Designing a minibinder against an archaeal YHS domain-containing protein

A phenylalanine near the end of the target's chain sat in the middle of the binding site. It projected from a helix, with methionine, tryptophan and isoleucine just after it and charged residues just before. The target was a YHS domain-containing protein from Archaea, and its partner was a 91-residue minibinder. Every complex was a computed model, and every outcome a prediction rather than a measurement.

Target sequence: MGRIAKGQRCSVIGCDAPAVRSLPASKVLDAGLRVEKGRRAYLCREHYKEFKRRTKKERRIERWKFMAWI

Starting binder: SPLEMNIKDDMSAKEFRAQAESVMRAKLKMKGFSDKMIDEIFREGKKILDRAQREAEAMGDNISGDEIIEVFKKALPEFKKVIRKVKAKNQ

At the start, binder residues Met5, Phe16, Ile69, Phe72, Lys73 and Leu76 surrounded that phenylalanine, target Phe66. The binder's first helix also met target Met67 and Ile70, while its third helix lay against target Trp69. Binder Asp9, Asp61 and Asp66 formed salt bridges with basic target residues. This design was the first running best.

Trial 1. Glutamate in place of binder Ile7, together with tryptophan in place of Lys27, made predicted binding far weaker. Ile7, in a loop, had rested against target Arg63 and made a backbone hydrogen bond to it. Lys27, in the first helix, had hydrogen-bonded to the backbone of target Met67 and leaned on Ile70. The variant could not be placed reliably, so its contacts were unknown, and neither edit could be singled out.

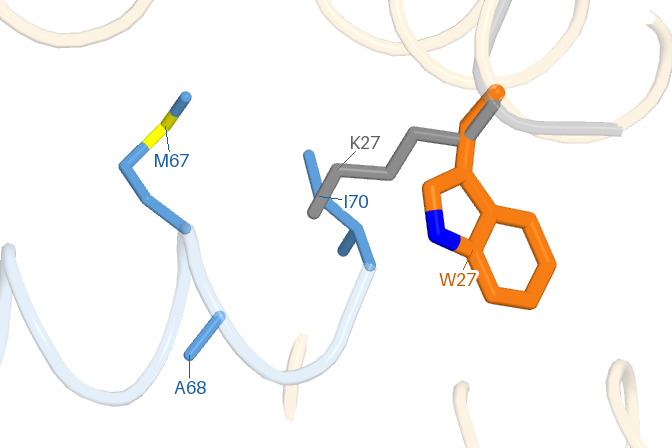
Tryptophan (orange) in place of binder Lys27 (gray), with the variant laid onto the earlier pose beside target Met67, Ala68 and Ile70 (blue). In every panel, a dashed line is a polar contact in that particular model; the description keeps to bonds found in a majority of the models.

Trial 2. With tryptophan in place of binder Asp61, the design was far inferior by the score. The loop aspartate had formed a salt bridge with target Arg3, whereas the bulky, uncharged ring found no stable partner. The binder shifted, losing contacts that included the bridge from its Asp9 to target Lys52. That wider rearrangement may have mattered more than the local loss.

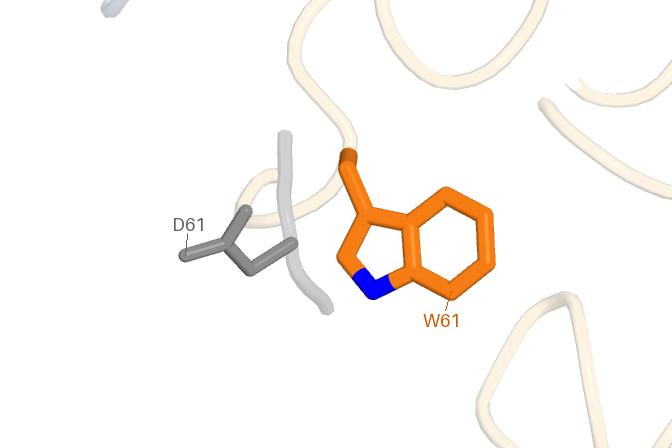
Tryptophan in place of binder Asp61, with the old binder laid onto the new pose and no target residue near enough to draw.

Trial 3. Valine in place of binder Met24 and glutamine in place of Asp66 had a strongly negative predicted effect. In the first helix, valine preserved the contact with target Ile70. In the third, glutamine still lay against target Arg59 but lacked the aspartate's salt bridges to Arg59 and Arg63. The missing charge was a plausible cause, although the edits were not tested apart.

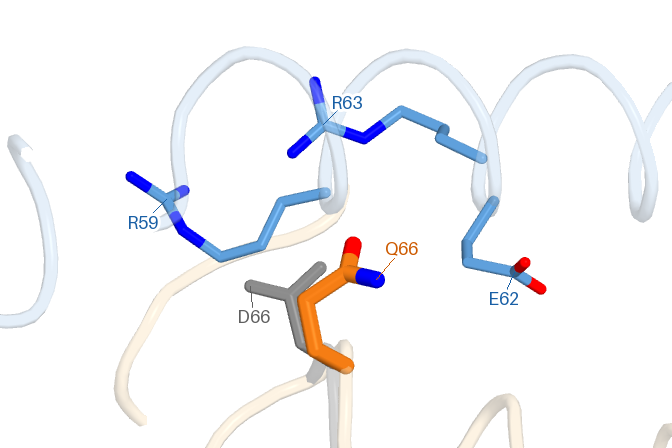
Glutamine in place of binder Asp66, with target Arg59, Glu62 and Arg63.

Trial 4. Alanine in place of binder Lys27, paired with serine in place of Asp66, was predicted to be very damaging. No dependable pose emerged. Alanine could not supply the lysine's hydrogen bond to target Met67, and serine had no charge to offer target Arg59 and Arg63, so either edit might have been responsible.

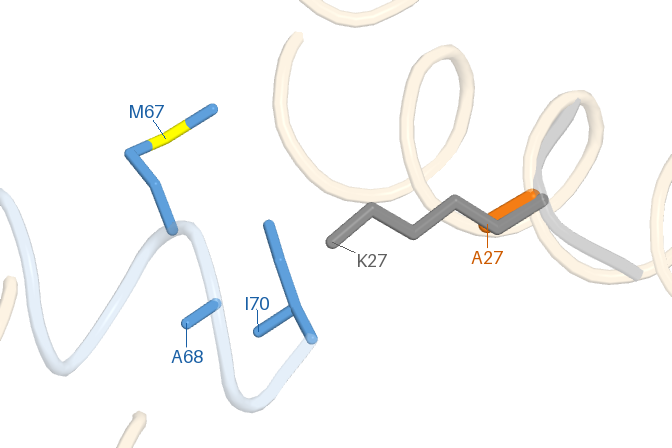
Alanine in place of binder Lys27, overlaid on the earlier pose with target Met67, Ala68 and Ile70.

Trial 5. The binder next received valine in place of Phe16 and tyrosine in place of Pro77, and predicted binding was much weaker. Phe16, in the first helix, had touched target Phe66, and Pro77, in the third, had touched target Trp69. Shrinking one side chain and enlarging the other perhaps spoiled the fit around these rings, but the modelled pose was too uncertain to tell.

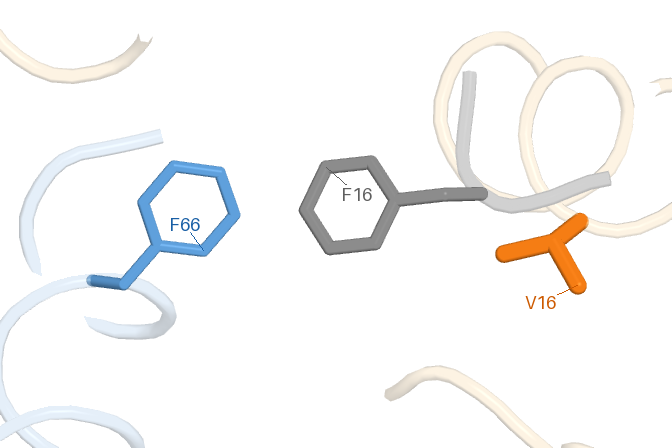
Valine in place of binder Phe16, overlaid on the earlier pose with target Phe66.

Trial 6. Glutamine in place of binder Glu4 was predicted to be tolerated, with no real gain, and was not kept. Both side chains only grazed target Met67 from a loop, suggesting that charge mattered little at this edge of the interface.

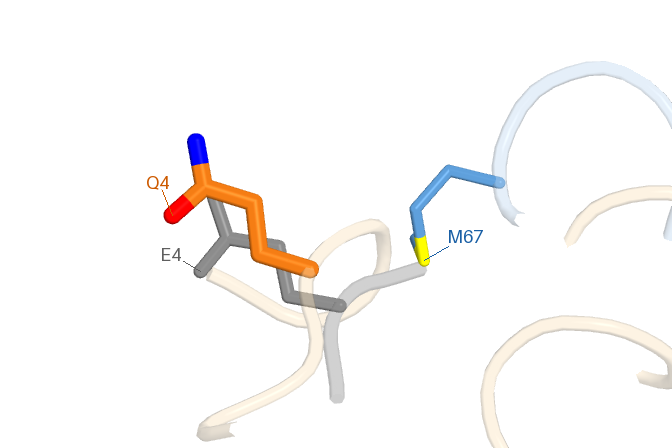
Glutamine in place of binder Glu4, beside target Met67.

Trial 7. Lysine in place of binder Met59 was far inferior by the score. The methionine, in the second helix, had only brushed target Gly2, Arg3 and Arg40. Lysine settled against target Met1 in a shifted pose, and binder Met5 came away from target Phe66 and Met67. A positive charge near arginines may have been unwelcome, or methionine may have supported the binder's own fold.

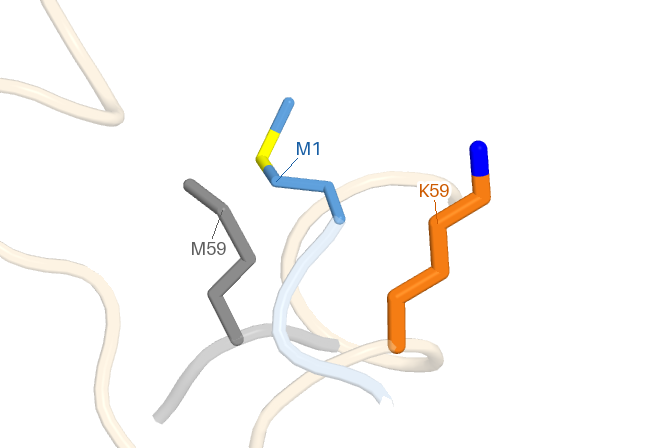
Lysine in place of binder Met59, near target Met1, with the old binder laid onto the new pose.

Trial 8. Alanine in place of binder Lys73 left predicted binding about the same and was not adopted. This third-helix position kept its contact with target Phe66 but lost Trp69 and the salt bridge to Glu62. However, binder Glu70 no longer sat close to the like charge of target Glu62, and binder Ala58 gained a backbone hydrogen bond to target Arg3, which may have compensated. Binder Asp61 also lost its bridge to target Arg3, suggesting that pairing was dispensable.

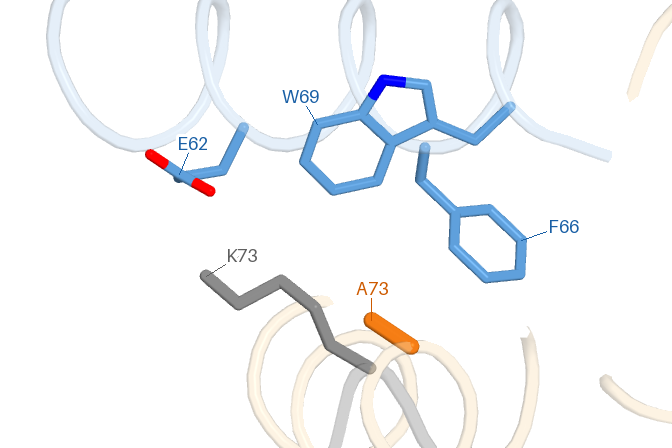
Alanine in place of binder Lys73, with target Glu62, Phe66 and Trp69.

Trial 9. For glutamine in place of binder Met59, the predicted effect was strongly negative. Glutamine merely skimmed target Gly2, and the pose moved again, parting binder Met5 from target Phe66 and breaking the bridge from binder Asp9 to target Lys52. Charge alone could not explain both results at this position. Methionine's hydrophobic character possibly helped hold the binder in shape, though its slight target contacts offered no answer.

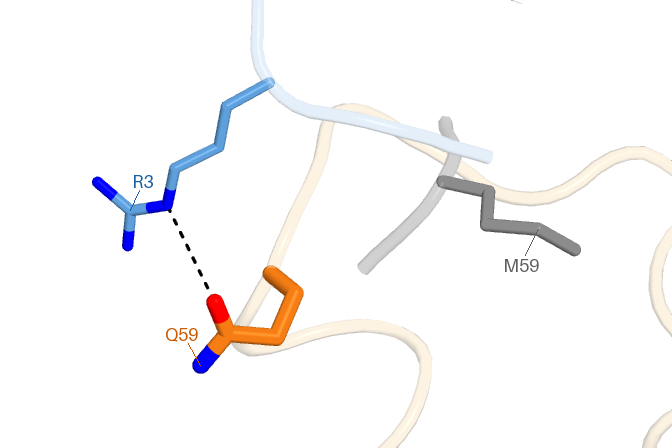
Glutamine in place of binder Met59, near target Arg3, with the old binder laid onto the new pose.

Trial 10. Methionine in place of binder Ala20, with aspartate in place of Pro77, came out about level by the score, and the running best stayed. The longer side chain in the first helix reached target Phe66 and Ile70, where alanine had scarcely met Ile70. Aspartate still lay against target Trp69. Binder Met5 lost its contact with target Phe66, so gains and losses may have cancelled.

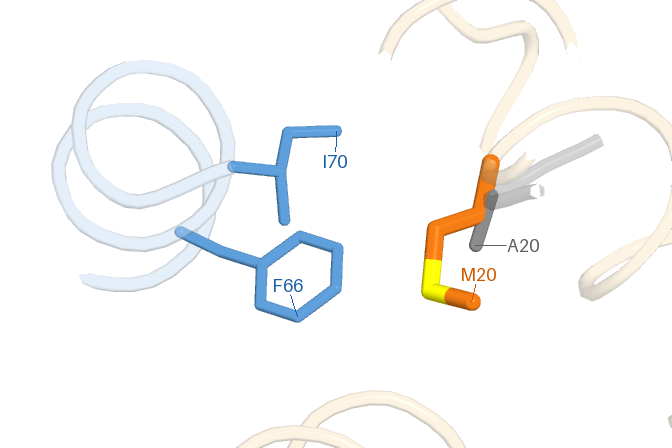
Methionine in place of binder Ala20, with target Phe66 and Ile70.

Trial 11. Valine in place of binder Lys27 made predicted binding far weaker. There was no trustworthy pose, and this time the lysine edit stood alone. Short, branched valine had no amino group for the backbone of target Met67 and less reach toward Ile70. The inference was that lysine's length and polar tip suited this end of the target helix.

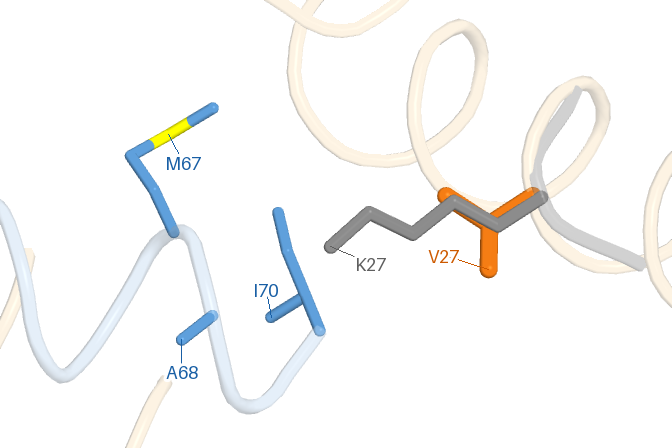
Valine in place of binder Lys27, overlaid on the earlier pose with target Met67, Ala68 and Ile70.

Trial 12. Threonine in place of binder Leu3 and glutamine in place of Lys27 were together predicted to be highly damaging. The complex again could not be modelled with confidence. Leu3, in a loop, had hardly touched target Met67, so suspicion fell on the loss of lysine. Glutamine could donate hydrogen bonds, but it was shorter and uncharged.

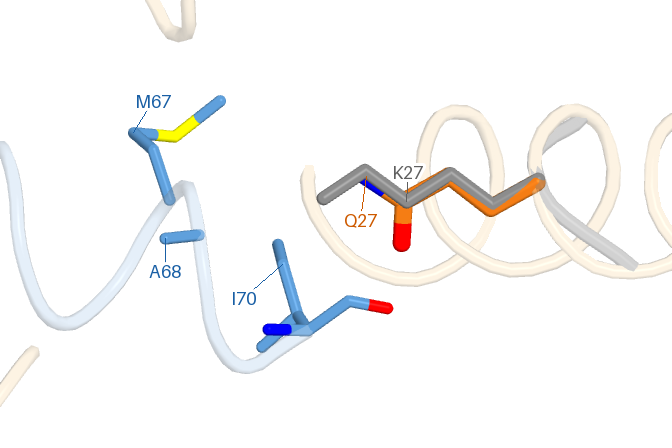
Glutamine in place of binder Lys27, overlaid on the earlier pose with target Met67, Ala68 and Ile70.

Trial 13. With arginine in place of binder Asn62 and valine in place of Ile63, the design was superior by the score and became the running best. Neither original loop residue had held a lasting target contact. Now Arg62 made a backbone-to-backbone hydrogen bond with target Gly2, which Val63 lightly touched. Binder Asp9 gained a salt bridge to target Arg21, plus a hydrogen bond and packing with Tyr48, while binder Asp61 lost its bridge to target Arg3. The benefit may have been partly indirect, and could be credited only to the pair.

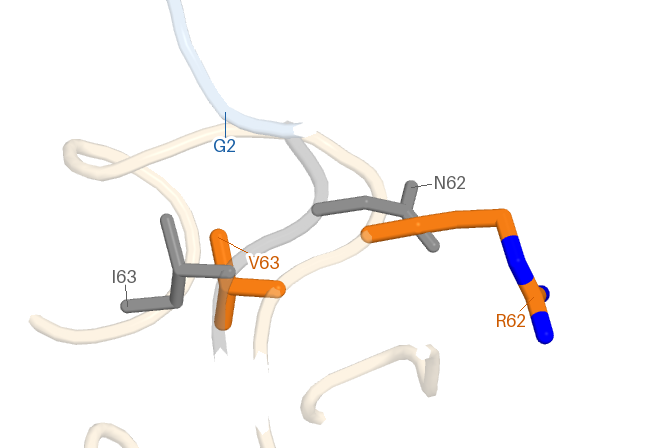
Arginine in place of binder Asn62 and valine in place of Ile63, with target Gly2.

Trial 14. Asparagine in place of binder Asp9 gave much weaker predicted binding than the new running best. The loop aspartate had bridged to target Arg21 and Lys52 and hydrogen-bonded to Tyr48. Asparagine, though nearly the same size, held no consistent contact, suggesting that this basic patch called for a negative charge.

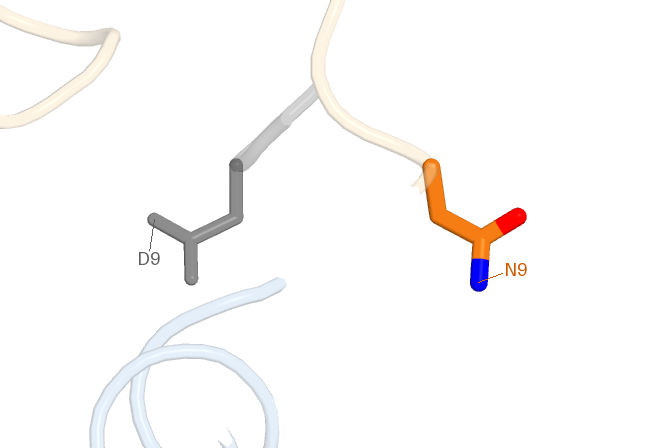
Asparagine in place of binder Asp9, with the old binder laid onto the new pose and no target residue near enough to draw.

Trial 15. Glutamine in place of binder Arg62, combined with tyrosine in place of Asp66, had a large negative predicted effect. Glutamine lost the backbone bond to target Gly2 and only brushed Val20 and Arg21. Tyrosine stayed against target Arg59 but could form no salt bridges. Every variant lacking binder Asp66 had fared badly, though always alongside another edit.

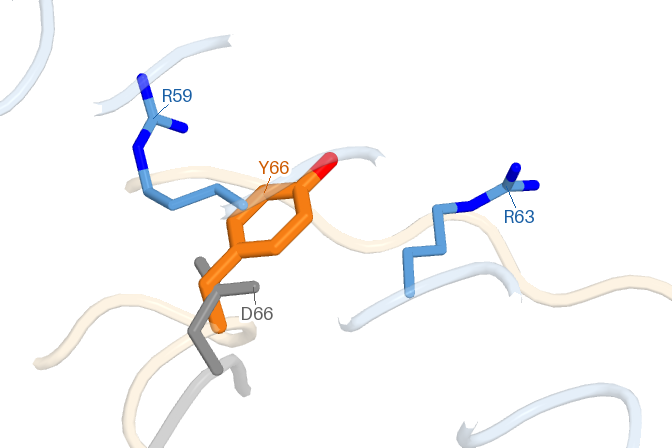
Tyrosine in place of binder Asp66, with target Arg59 and Arg63.

Trial 16. Methionine in place of binder Ile69 was predicted to be advantageous and was carried forward. This third-helix position kept its packing against target Arg63 and Phe66 and extended it to Glu62, perhaps because a flexible, unbranched side chain fitted better. Elsewhere, binder Arg62 met target Ile4 and paired its backbone with that of target Ser22, and binder Asp10 took over from Asp9 the salt bridge to target Arg21. The gain came even though binder Asp66 lost its bridge to target Arg59 and binder Phe72 left target Phe66.

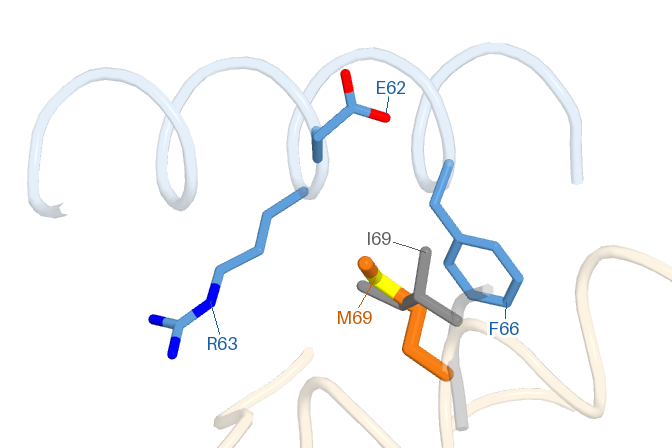
Methionine in place of binder Ile69, with target Glu62, Arg63 and Phe66.

The overall best design carried arginine in place of Asn62, valine in place of Ile63 and methionine in place of Ile69. It was far superior to the start by the score, and its interface was predicted with confidence.

Final binder: SPLEMNIKDDMSAKEFRAQAESVMRAKLKMKGFSDKMIDEIFREGKKILDRAQREAEAMGDRVSGDEIMEVFKKALPEFKKVIRKVKAKNQ

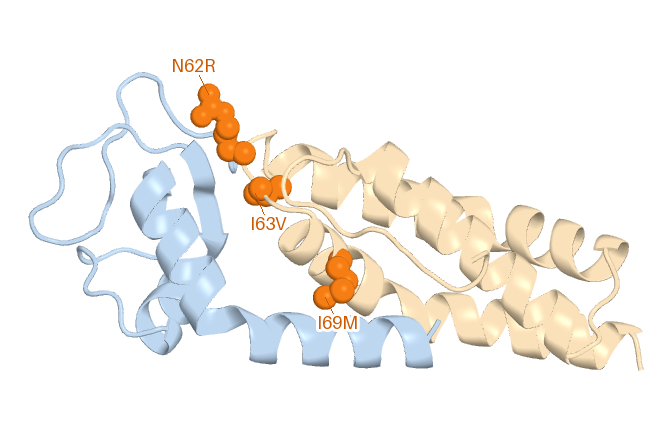
The whole final complex, with the target pale blue, the binder pale orange and the side chains that differ from the start as orange spheres.

For this target, the predictions favored a hydrophobic surface over Phe66, Met67, Trp69 and Ile70, supplied by binder residues including Met5, Phe16, Val23 and Leu76, with methionine preferred to isoleucine at binder position 69. They also favored specific polar anchors: binder Lys27 for the backbone of target Met67, binder Asp9 for the patch around target Tyr48 and Lys52, and probably binder Asp66 for target Arg63. In the binder loop facing the start of the target chain, they preferred Arg62 and Val63 together. Binder positions 4, 20, 73 and 77 tolerated some change. The edits to avoid, by these predictions, were replacing the binder's Lys27, neutralizing its anchoring aspartates, making its position 59 polar, putting tryptophan at 61, or combining valine at 16 with tyrosine at 77.